The target was the cell division protein ZapC from Psychrosphaera, possibly one domain of it, and the binder was a 63-residue minibinder.

Target sequence: MQNSVTLIAKNFSIIRWLALQNNLVNWYWQVDVNSDEFILNLSNDIQFPTLFSRQQLLTTSQKHIPFTTEDAVVYSRFRELLALTKLNPQAQFSIAVNATAVHNYLGAYATKSWLFETIGNPGFYFESGDIVETESKSIGYYLVIDTDELTSTIMLLSEQQQIDTNRVFNQGQVIRVHNDRLEKKSNIESLAL
Starting binder sequence: SRAMIIYYQDQLPYLFGKIAETEDKVLRARGNGLINEEAEKKLAELVEEYQEVAREYEEYLAS

In silico complex, binder last:
């Protein structure tokens, strides 16, 4: 008879071990009650305000939210993808932080597909992390943060995109659009960003 | 400096996320009675890299 060490010897987890052994990085999210900003707090009292406010959060009764393992997984996926672009390191950090905030904490966006031209290739399938193009008065390149069969939430990677006569989107702008406005890009390193 | 602190702090959460994702693959395989050799090797390399970066950051803070 094999011993019944089907025991719950606690399953060892390297992630749990690292979290317990080395607290050099104590990131957390915070809602600043005075400014209504959604802020990523880095260790050593460095604050990085996101582009978003409390009103945009999906739900929160908490002013202090730990930077979770799920946040780290999402963050690392975006950083890895952004490293393939010509964006400078500071932009890559900023976009990855903001994209993580959108992915994990922000509520649903209403679609605003009328801002962009319809692409002639319907039926495209997209995934989080894809880089896509939209067309309005000018071309913009976007990161797909979240997607379903019909629509995607995208974040502008281009420094600017002229939308119409009076409207310009700046890097980090988030919008949700129908997938038929999007064209997937495959030559990420060559994009003019 | 602020830039140097952000540099180190960016690396640690990045590696932590990679470790978590890779460990999930390792544990899923082991739970099915299998060994994912590629993931096992990658996990060991990531943990070593995390510990090296953590040491470098600690030394930076102490200077």
């Amino acid at each position: 008879m094999q011993n019944s060490v089907t025991l719950i010897a606690k399953n060892f987890s390297i992630i749990r071990w690292l979290a317990l052994q080395n607290n050099l990085v104590n990131w957390y999210w915070q809602v600043d009650v005075n400014s209504d900003e959604f802020i990523l707090n880095l260790s050593n009292d460095i604050q990085f305000p996101t582009l978003f406010s409390r009103q945009q959060l999906l739900t929160t009764s908490q002013k202090h939210i730990p930077f979770t393992t799920e946040d780290a997984v999402v963050y690392s996926r975006f950083r890895e993808l952004l490293a393939l672009t010509k964006l400078n390191p500071q932009a890559q950090f900023s976009i990855a932080v903001n994209a993580t905030a959108v992915h994990n904490y922000l509520g649903a966006y209403a679609t605003k597909s009328w801002l962009f031209e319809t692409i002639g290739n319907p039926g495209f399938y997209f995934e989080s992390g894809d880089i896509v193009e939209t067309e309005s008065k000018s071309i913009g390149y976007y990161l797909v943060i979240d997607t379903d069969e019909l629509t995607s939430t995208i974040m502008l990677l281009s420094e600017q995109q002229q939308i119409d006569t009076n409207r310009v989107f700046n890097q980090g702008q988030v919008i949700r659009v129908h997938n038929d406005r999007l064209e997937k890009k495959s030559n990420i390193e060559s994009l003019a960003l | 400096s602020r830039a140097m602190i952000i540099y180190y702090q960016d690396q640690l959460p990045y590696l932590f996320g990679k470790i978590a994702e890779t460990e999930d693959k390792v544990l899923r395989a082991r739970g099915n009675g299998l060994i994912n050799e590629e993931a096992e090797k990658k996990l060991a390399e990531l943990v070593e890299e995390y510990q090296e970066v953590a040491r470098e950051y600690e030394e930076y803070l102490a200077s």

Every structure here, and every change in binding, came out of a computational model; nothing was observed in an experiment.

The first design carried the replacement Ala20Leu. Ala20 sat in the binder's first helix, where its small methyl group rested against Ile15 of the target. Leucine kept the nonpolar character but added bulk. The replacement was predicted to impair binding severely. The model no longer placed the binder with any confidence, so there were no new contacts to read. A likely reason is that the larger side chain did not fit where the methyl group had been. The parent sequence stayed as it was.

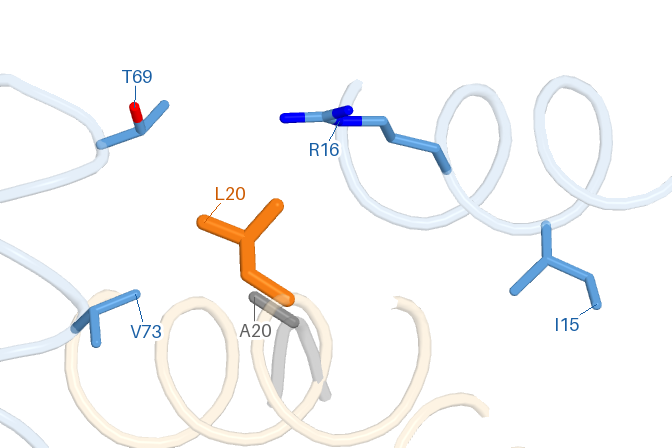
Close-up of Ala20Leu, with the old side chain in gray, the new one in orange and target residues Ile15, Arg16, Thr69 and Val73 in blue. Throughout, dashed lines are the polar contacts of just the one model drawn; the discussion ignores those that don't recur across predictions.

The next design went the other way at the same position, with Ala20Gly. This took away the methyl group that had touched the target's Ile15 and left no side chain at all. Again the model predicted a large loss of binding, and again it gave no trustworthy placement of the binder. Glycine makes a helix more flexible and offers nothing to pack with, and either effect may have contributed. The parent sequence still had alanine at 20.

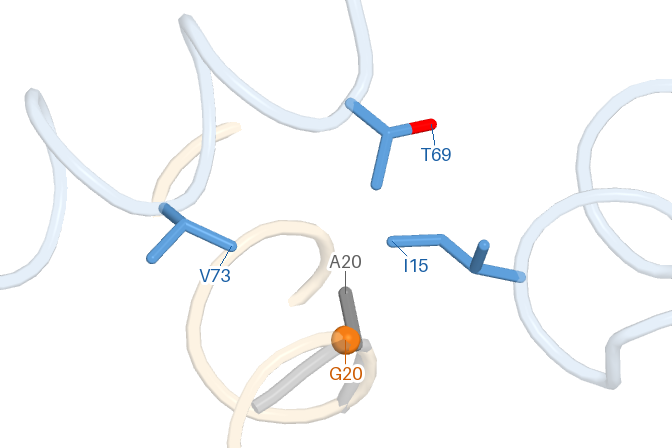
Close-up of Ala20Gly, with target residues Ile15, Thr69 and Val73.

One residue further along the first helix was Glu21, whose negative charge formed a salt bridge with the target's Arg77. The replacement was Glu21Lys, a reversal of charge. Binding was predicted to be impaired, plainly though not drastically. Lys21 found a new partner in the target's Glu80, but the bridge to Arg77 was gone, and the binder's Pro13 lost its contact with Val25. Probably a positive charge was less welcome near the positive Arg77. The parent sequence kept its glutamate.

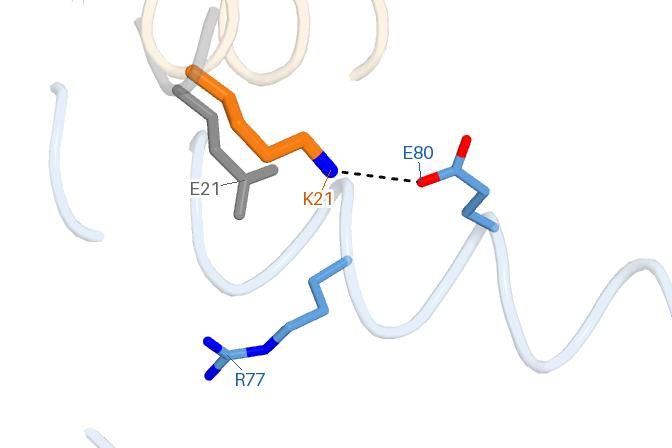
Close-up of Glu21Lys, with target residues Arg77 and Glu80.

Leu12Lys came next. Leu12, also in the first helix, packed its nonpolar side chain against the target's Val25. Here the model saw almost no difference: predicted binding was about the same as before. Lys12 gave up the contact with Val25 and instead formed hydrogen bonds with Asn23 and with the backbone of Leu24. Around it, Phe16 of the binder gained Leu24 and Val25 but lost Ala19, while Ile19 lost Ile15 and Leu18. The new polar contacts may roughly have paid for the lost nonpolar ones. With no gain to carry forward, the parent sequence remained unchanged.

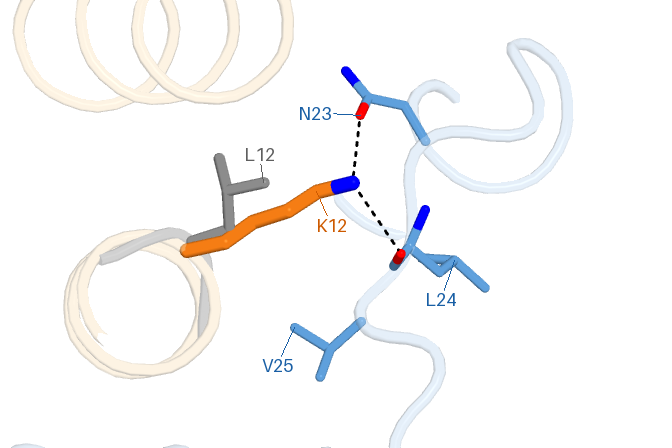
Close-up of Leu12Lys, with target residues Asn23, Leu24 and Val25.

Attention then moved to Phe16, in the middle of the first helix. Its ring packed on four target residues: Ile15, Leu18, Ala19 and Thr69. The replacement was Phe16Pro. It was predicted to impair binding severely, and no dependable placement of the binder survived. Proline is a poor fit in the middle of a helix, so damage to the helix itself is a likely cause. The parent sequence held on to phenylalanine.

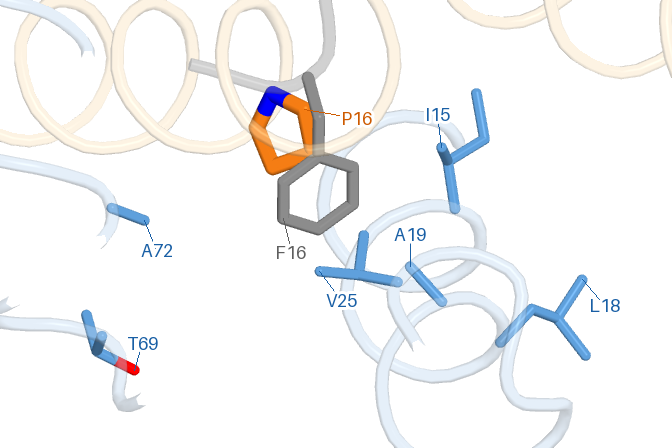
Close-up of Phe16Pro, with target residues Ile15, Leu18, Ala19, Val25, Thr69 and Ala72.

Phe16Gln tested the same position with a side chain that was polar and uncharged but still compatible with a helix. It replaced the same ring, with the same four target neighbors. This design was predicted to improve binding, by a clear margin. Gln16 touched Ile15 and Ala72, fewer residues than phenylalanine had reached, and the binder's Glu23 lost a hydrogen bond to the backbone of Ile15. The contact count therefore does not explain the gain. One possibility is that a polar side chain was better suited to a surface that includes Thr69. Phe16Gln was carried forward, and the parent sequence now had glutamine at 16.

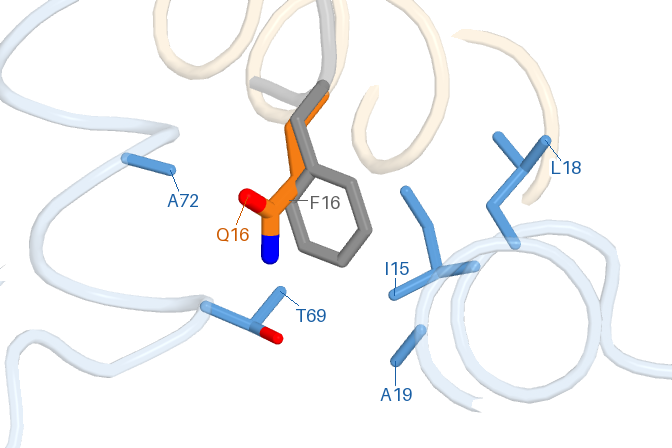
Close-up of Phe16Gln, with target residues Ile15, Leu18, Ala19, Thr69 and Ala72.

On that new parent, the replacement was Gln9Trp, near the start of the first helix. Gln9 packed on the target's Val25, Trp27 and Ser43, with hydrogen bonds to Trp27 and to the backbone of Ser43. Tryptophan would trade that polar group for a large aromatic one. The model predicted a large improvement in binding. Trp9 packed on Trp27, Leu42, Ile46 and Phe93, all of them nonpolar or aromatic. Nearby, the binder's Ile6 gained Pro89 and Gln90 while losing Leu42, and Asp10 packed on Arg79; Arg2 and Ile5 let go of Ile46. The broad ring system probably suited this greasy patch better than glutamine did. The parent sequence now carried both Gln16 and Trp9.

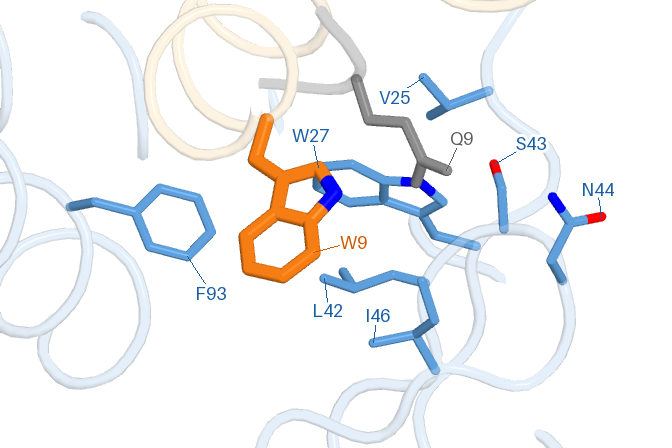
Close-up of Gln9Trp, with target residues Val25, Trp27, Leu42, Ser43, Asn44, Ile46 and Phe93.

The following design turned to the binder's second helix, with Ala54Gln. Ala54 had no steady contact with the target. The replacement was nevertheless predicted to impair binding badly. Gln54 only grazed the target's Asn23, while contacts were lost elsewhere: Ile6 with Pro89, Leu12 with Val25, and the hydrogen bond from Tyr14 to Glu80. The longer side chain may have been hard to accommodate, though the contacts do not prove it. Alanine stayed in the parent sequence.

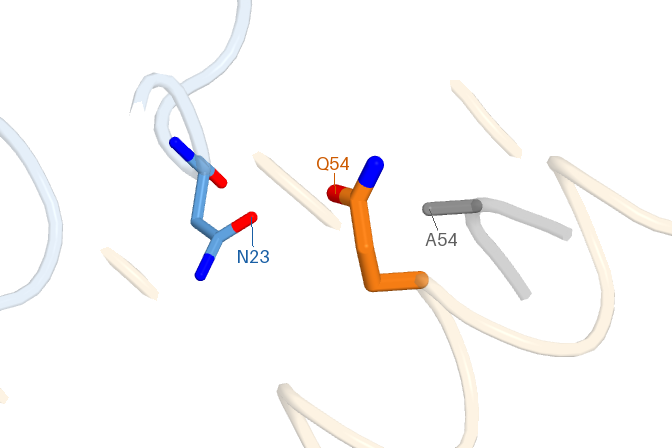
Close-up of Ala54Gln, with target residue Asn23.

Pro13Met came next, back in the first helix. Pro13 packed on three aromatic target residues, Trp27, Phe67 and Tyr75. Methionine is also nonpolar, but longer and more flexible. Predicted binding was impaired, to a moderate degree. Met13 kept all three neighbors and added Leu40 and Phe93, yet Ile6 lost Pro89, Leu12 exchanged Val25 for Trp27, and Gln16 lost its hydrogen bond to Thr69. More contact at position 13 thus came with disturbance around it, perhaps because the longer side chain needed more room. The parent sequence kept proline.

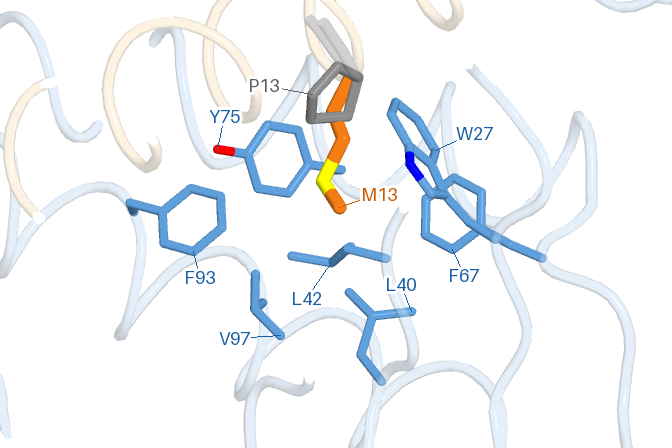
Close-up of Pro13Met, with target residues Trp27, Leu40, Leu42, Phe67, Tyr75, Phe93 and Val97.

Position 20 was then revisited in the improved parent, with Ala20Ile. By now Ala20 made only light contact with the target's Ile15, Thr69 and Val73. The branched, bulkier isoleucine was predicted to impair binding, though less severely than the two earlier replacements there. Ile20 packed on Arg16, Thr69 and Val73, but the whole binder shifted. Leu12 lost Val25, Gln16 lost its hydrogen bond to Thr69, and Lys18 lost its packing on Glu80. Extra bulk at this close spot probably pushed the helix out of place. Alanine remained.

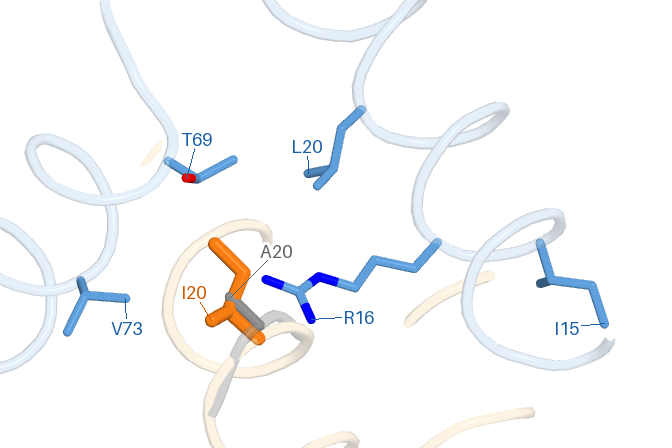
Close-up of Ala20Ile, with target residues Ile15, Arg16, Leu20, Thr69 and Val73.

Leu27Glu changed a residue near the far end of the first helix. Leu27 lightly brushed the target's Ala9 and Phe12. The replacement was predicted to impair binding by a large amount. Glu27 made no steady contact with the target, and at a distance Ile6 lost Pro89 and Gln90 while Asp10 lost its packing on Arg79. A negative charge was probably a poor match for nonpolar neighbors, although such faint contacts hardly account for so large a drop. The parent sequence kept leucine.

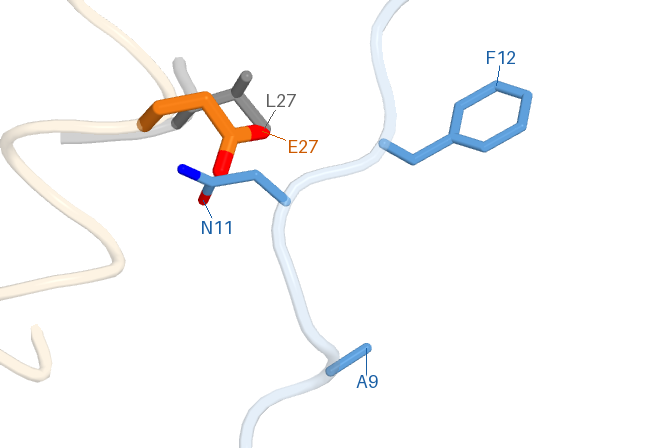
Close-up of Leu27Glu, with target residues Ala9, Asn11 and Phe12.

In the next design, Tyr14Trp exchanged one aromatic residue for a larger one. Tyr14 packed on the target's Ser76 and Glu80 and shared a hydrogen bond with Glu80. Despite the similarity, the model predicted a severe loss of binding. Trp14 retained those contacts, including the hydrogen bond, and added Tyr75, Arg79 and Ala83. Meanwhile, Lys18 lost both its packing and its salt bridge with Glu80. The bigger ring system may have crowded the lysine away from Glu80. Tyrosine was kept.

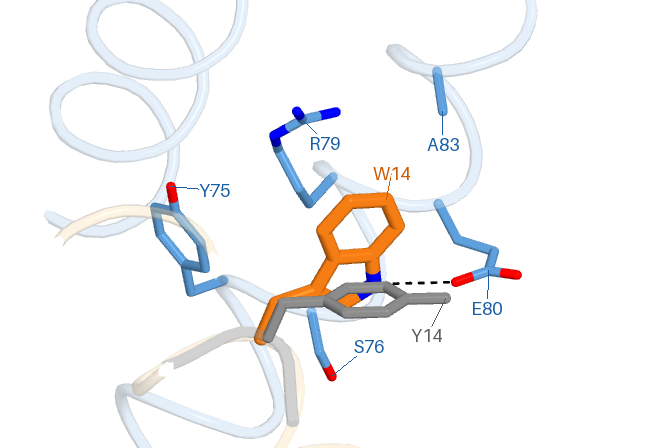
Close-up of Tyr14Trp, with target residues Tyr75, Ser76, Arg79, Glu80 and Ala83.

Asp10Glu was a subtle replacement: same charge, slightly longer side chain. Asp10 had a hydrogen bond with the target's Tyr75, and both a salt bridge and packing with Arg79. The prediction was again a large loss of binding. Glu10 preserved the hydrogen bond and the salt bridge, but the binder shifted its position; Ile6 lost Pro89 and Gln90, and Trp9 lost Ile46. The added length may have forced that shift, since the charge had not changed. The parent sequence retained aspartate.

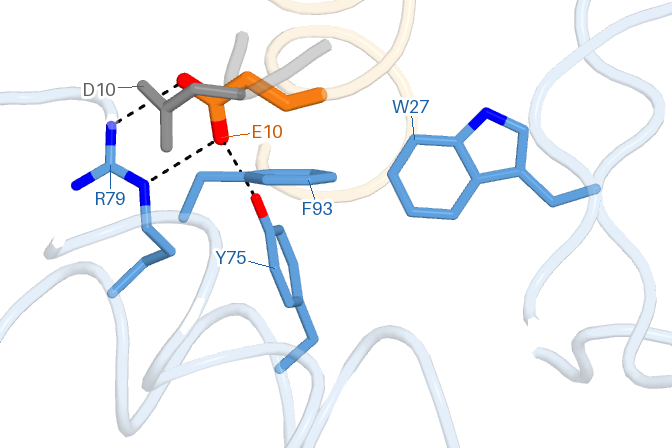
Close-up of Asp10Glu, with target residues Trp27, Tyr75, Arg79 and Phe93.

Position 13 came up again with Pro13Lys, which put a long, positively charged side chain against the target's Trp27, Phe67 and Tyr75. This was predicted to impair binding heavily. Lys13 still packed on all three, added Val25, and formed a hydrogen bond to that residue's backbone. Even so, the binder shifted, Ile6 lost Pro89 and Gln90, and Trp9 lost Phe93. The length and charge of lysine may both have suited this largely aromatic pocket poorly. Proline stayed in place.

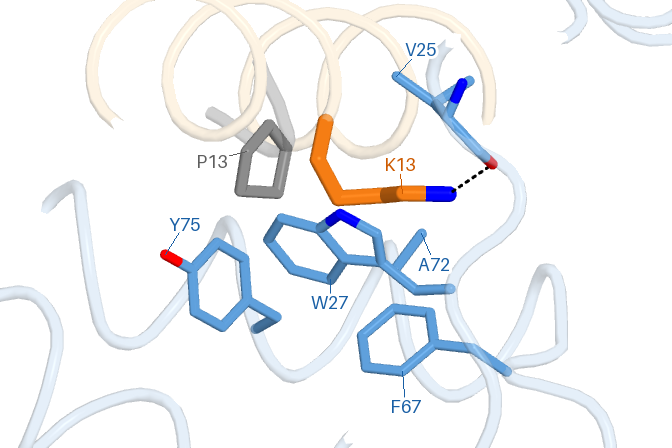
Close-up of Pro13Lys, with target residues Val25, Trp27, Phe67, Ala72 and Tyr75.

Arg28Glu reversed the charge of a residue near the end of the first helix that had no steady contact with the target. Binding was predicted to be much weaker. Glu28 did not touch the target either, and the one change noted was a gain, Gln51 of the binder packing on Trp17. The contacts therefore offer no explanation for the loss. The parent sequence kept arginine.

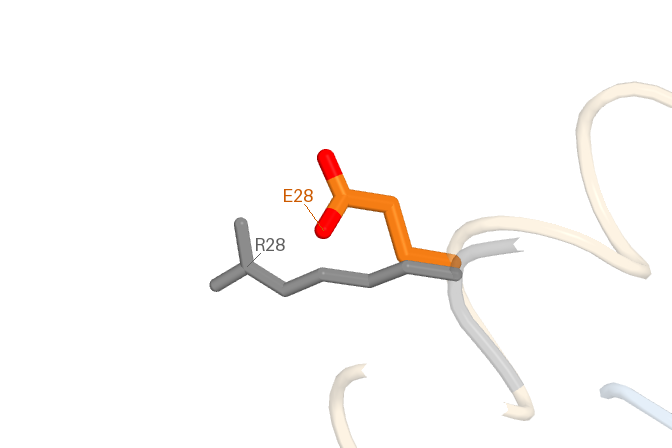
Close-up of Arg28Glu, where no target residue lies close enough to be drawn.

Tyr14Thr then removed the aromatic ring from position 14, where tyrosine packed on Ser76 and Glu80 and hydrogen-bonded to Glu80. The model predicted a severe loss of binding. Thr14 reached only Ser76; the binder shifted, Ile6 lost Pro89 and Gln90, and Tyr50 lost Leu24. The short side chain was probably too small to reach Glu80. The parent sequence was left with tyrosine.

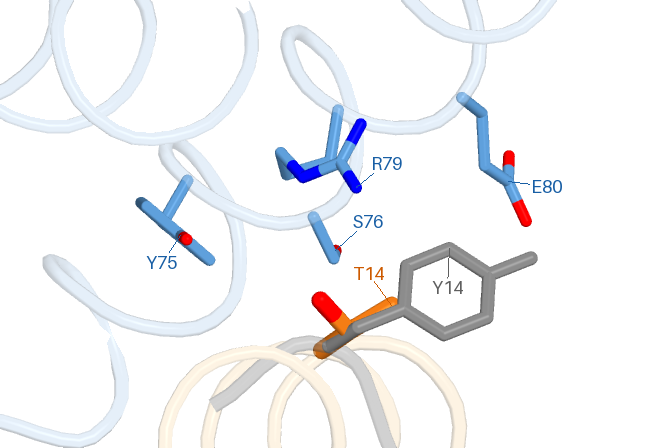
Close-up of Tyr14Thr, with target residues Tyr75, Ser76, Arg79 and Glu80.

That left the parent with Phe16Gln and Gln9Trp as the best design overall, predicted to bind far better than the starting sequence.

Final binder sequence: SRAMIIYYWDQLPYLQGKIAETEDKVLRARGNGLINEEAEKKLAELVEEYQEVAREYEEYLAS

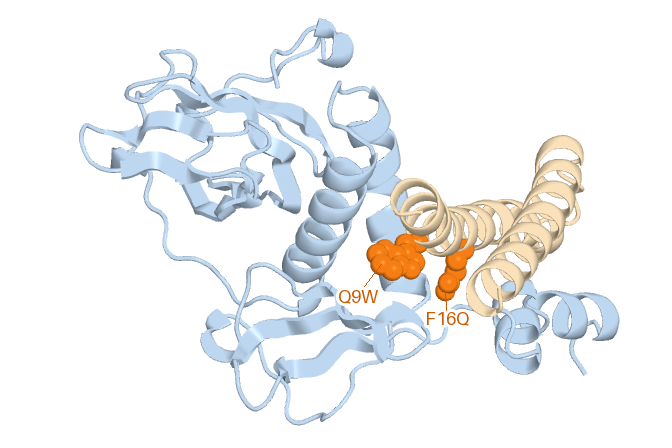
The whole final complex, with the target in pale blue, the binder in pale orange and the side chains that differ from the start, Trp9 and Gln16, as orange spheres.

What, then, did the predictions favor in a binder for this target? Most of the interface ran along the first helix. At position 9 they favored a large aromatic side chain, packed among Trp27, Leu42, Ile46 and Phe93. At position 16 they favored glutamine over phenylalanine, and in the final model it hydrogen-bonded to Thr69; proline there was to be avoided.

Position 10 called for a negative charge on a short side chain, facing Tyr75 and Arg79. Position 14 called for tyrosine, which reached Glu80; tryptophan and threonine both did badly. Position 13 favored compact, nonpolar proline beside Trp27, Phe67 and Tyr75, and position 20 favored alanine, since larger residues and glycine were all predicted to be worse. At position 21 a negative charge facing Arg77 was preferred, although lysine was tested only before the two improvements. Position 12 looked more tolerant, as leucine and lysine came out about equal in the starting sequence.

The predictions also advised caution away from the main contacts. Replacements at Leu27, Arg28 and Ala54 were all costly, for reasons the contacts did not make clear. Nor did added contacts guarantee a gain: Trp14, Met13 and Lys13 each touched more of the target, yet each was predicted to bind less well.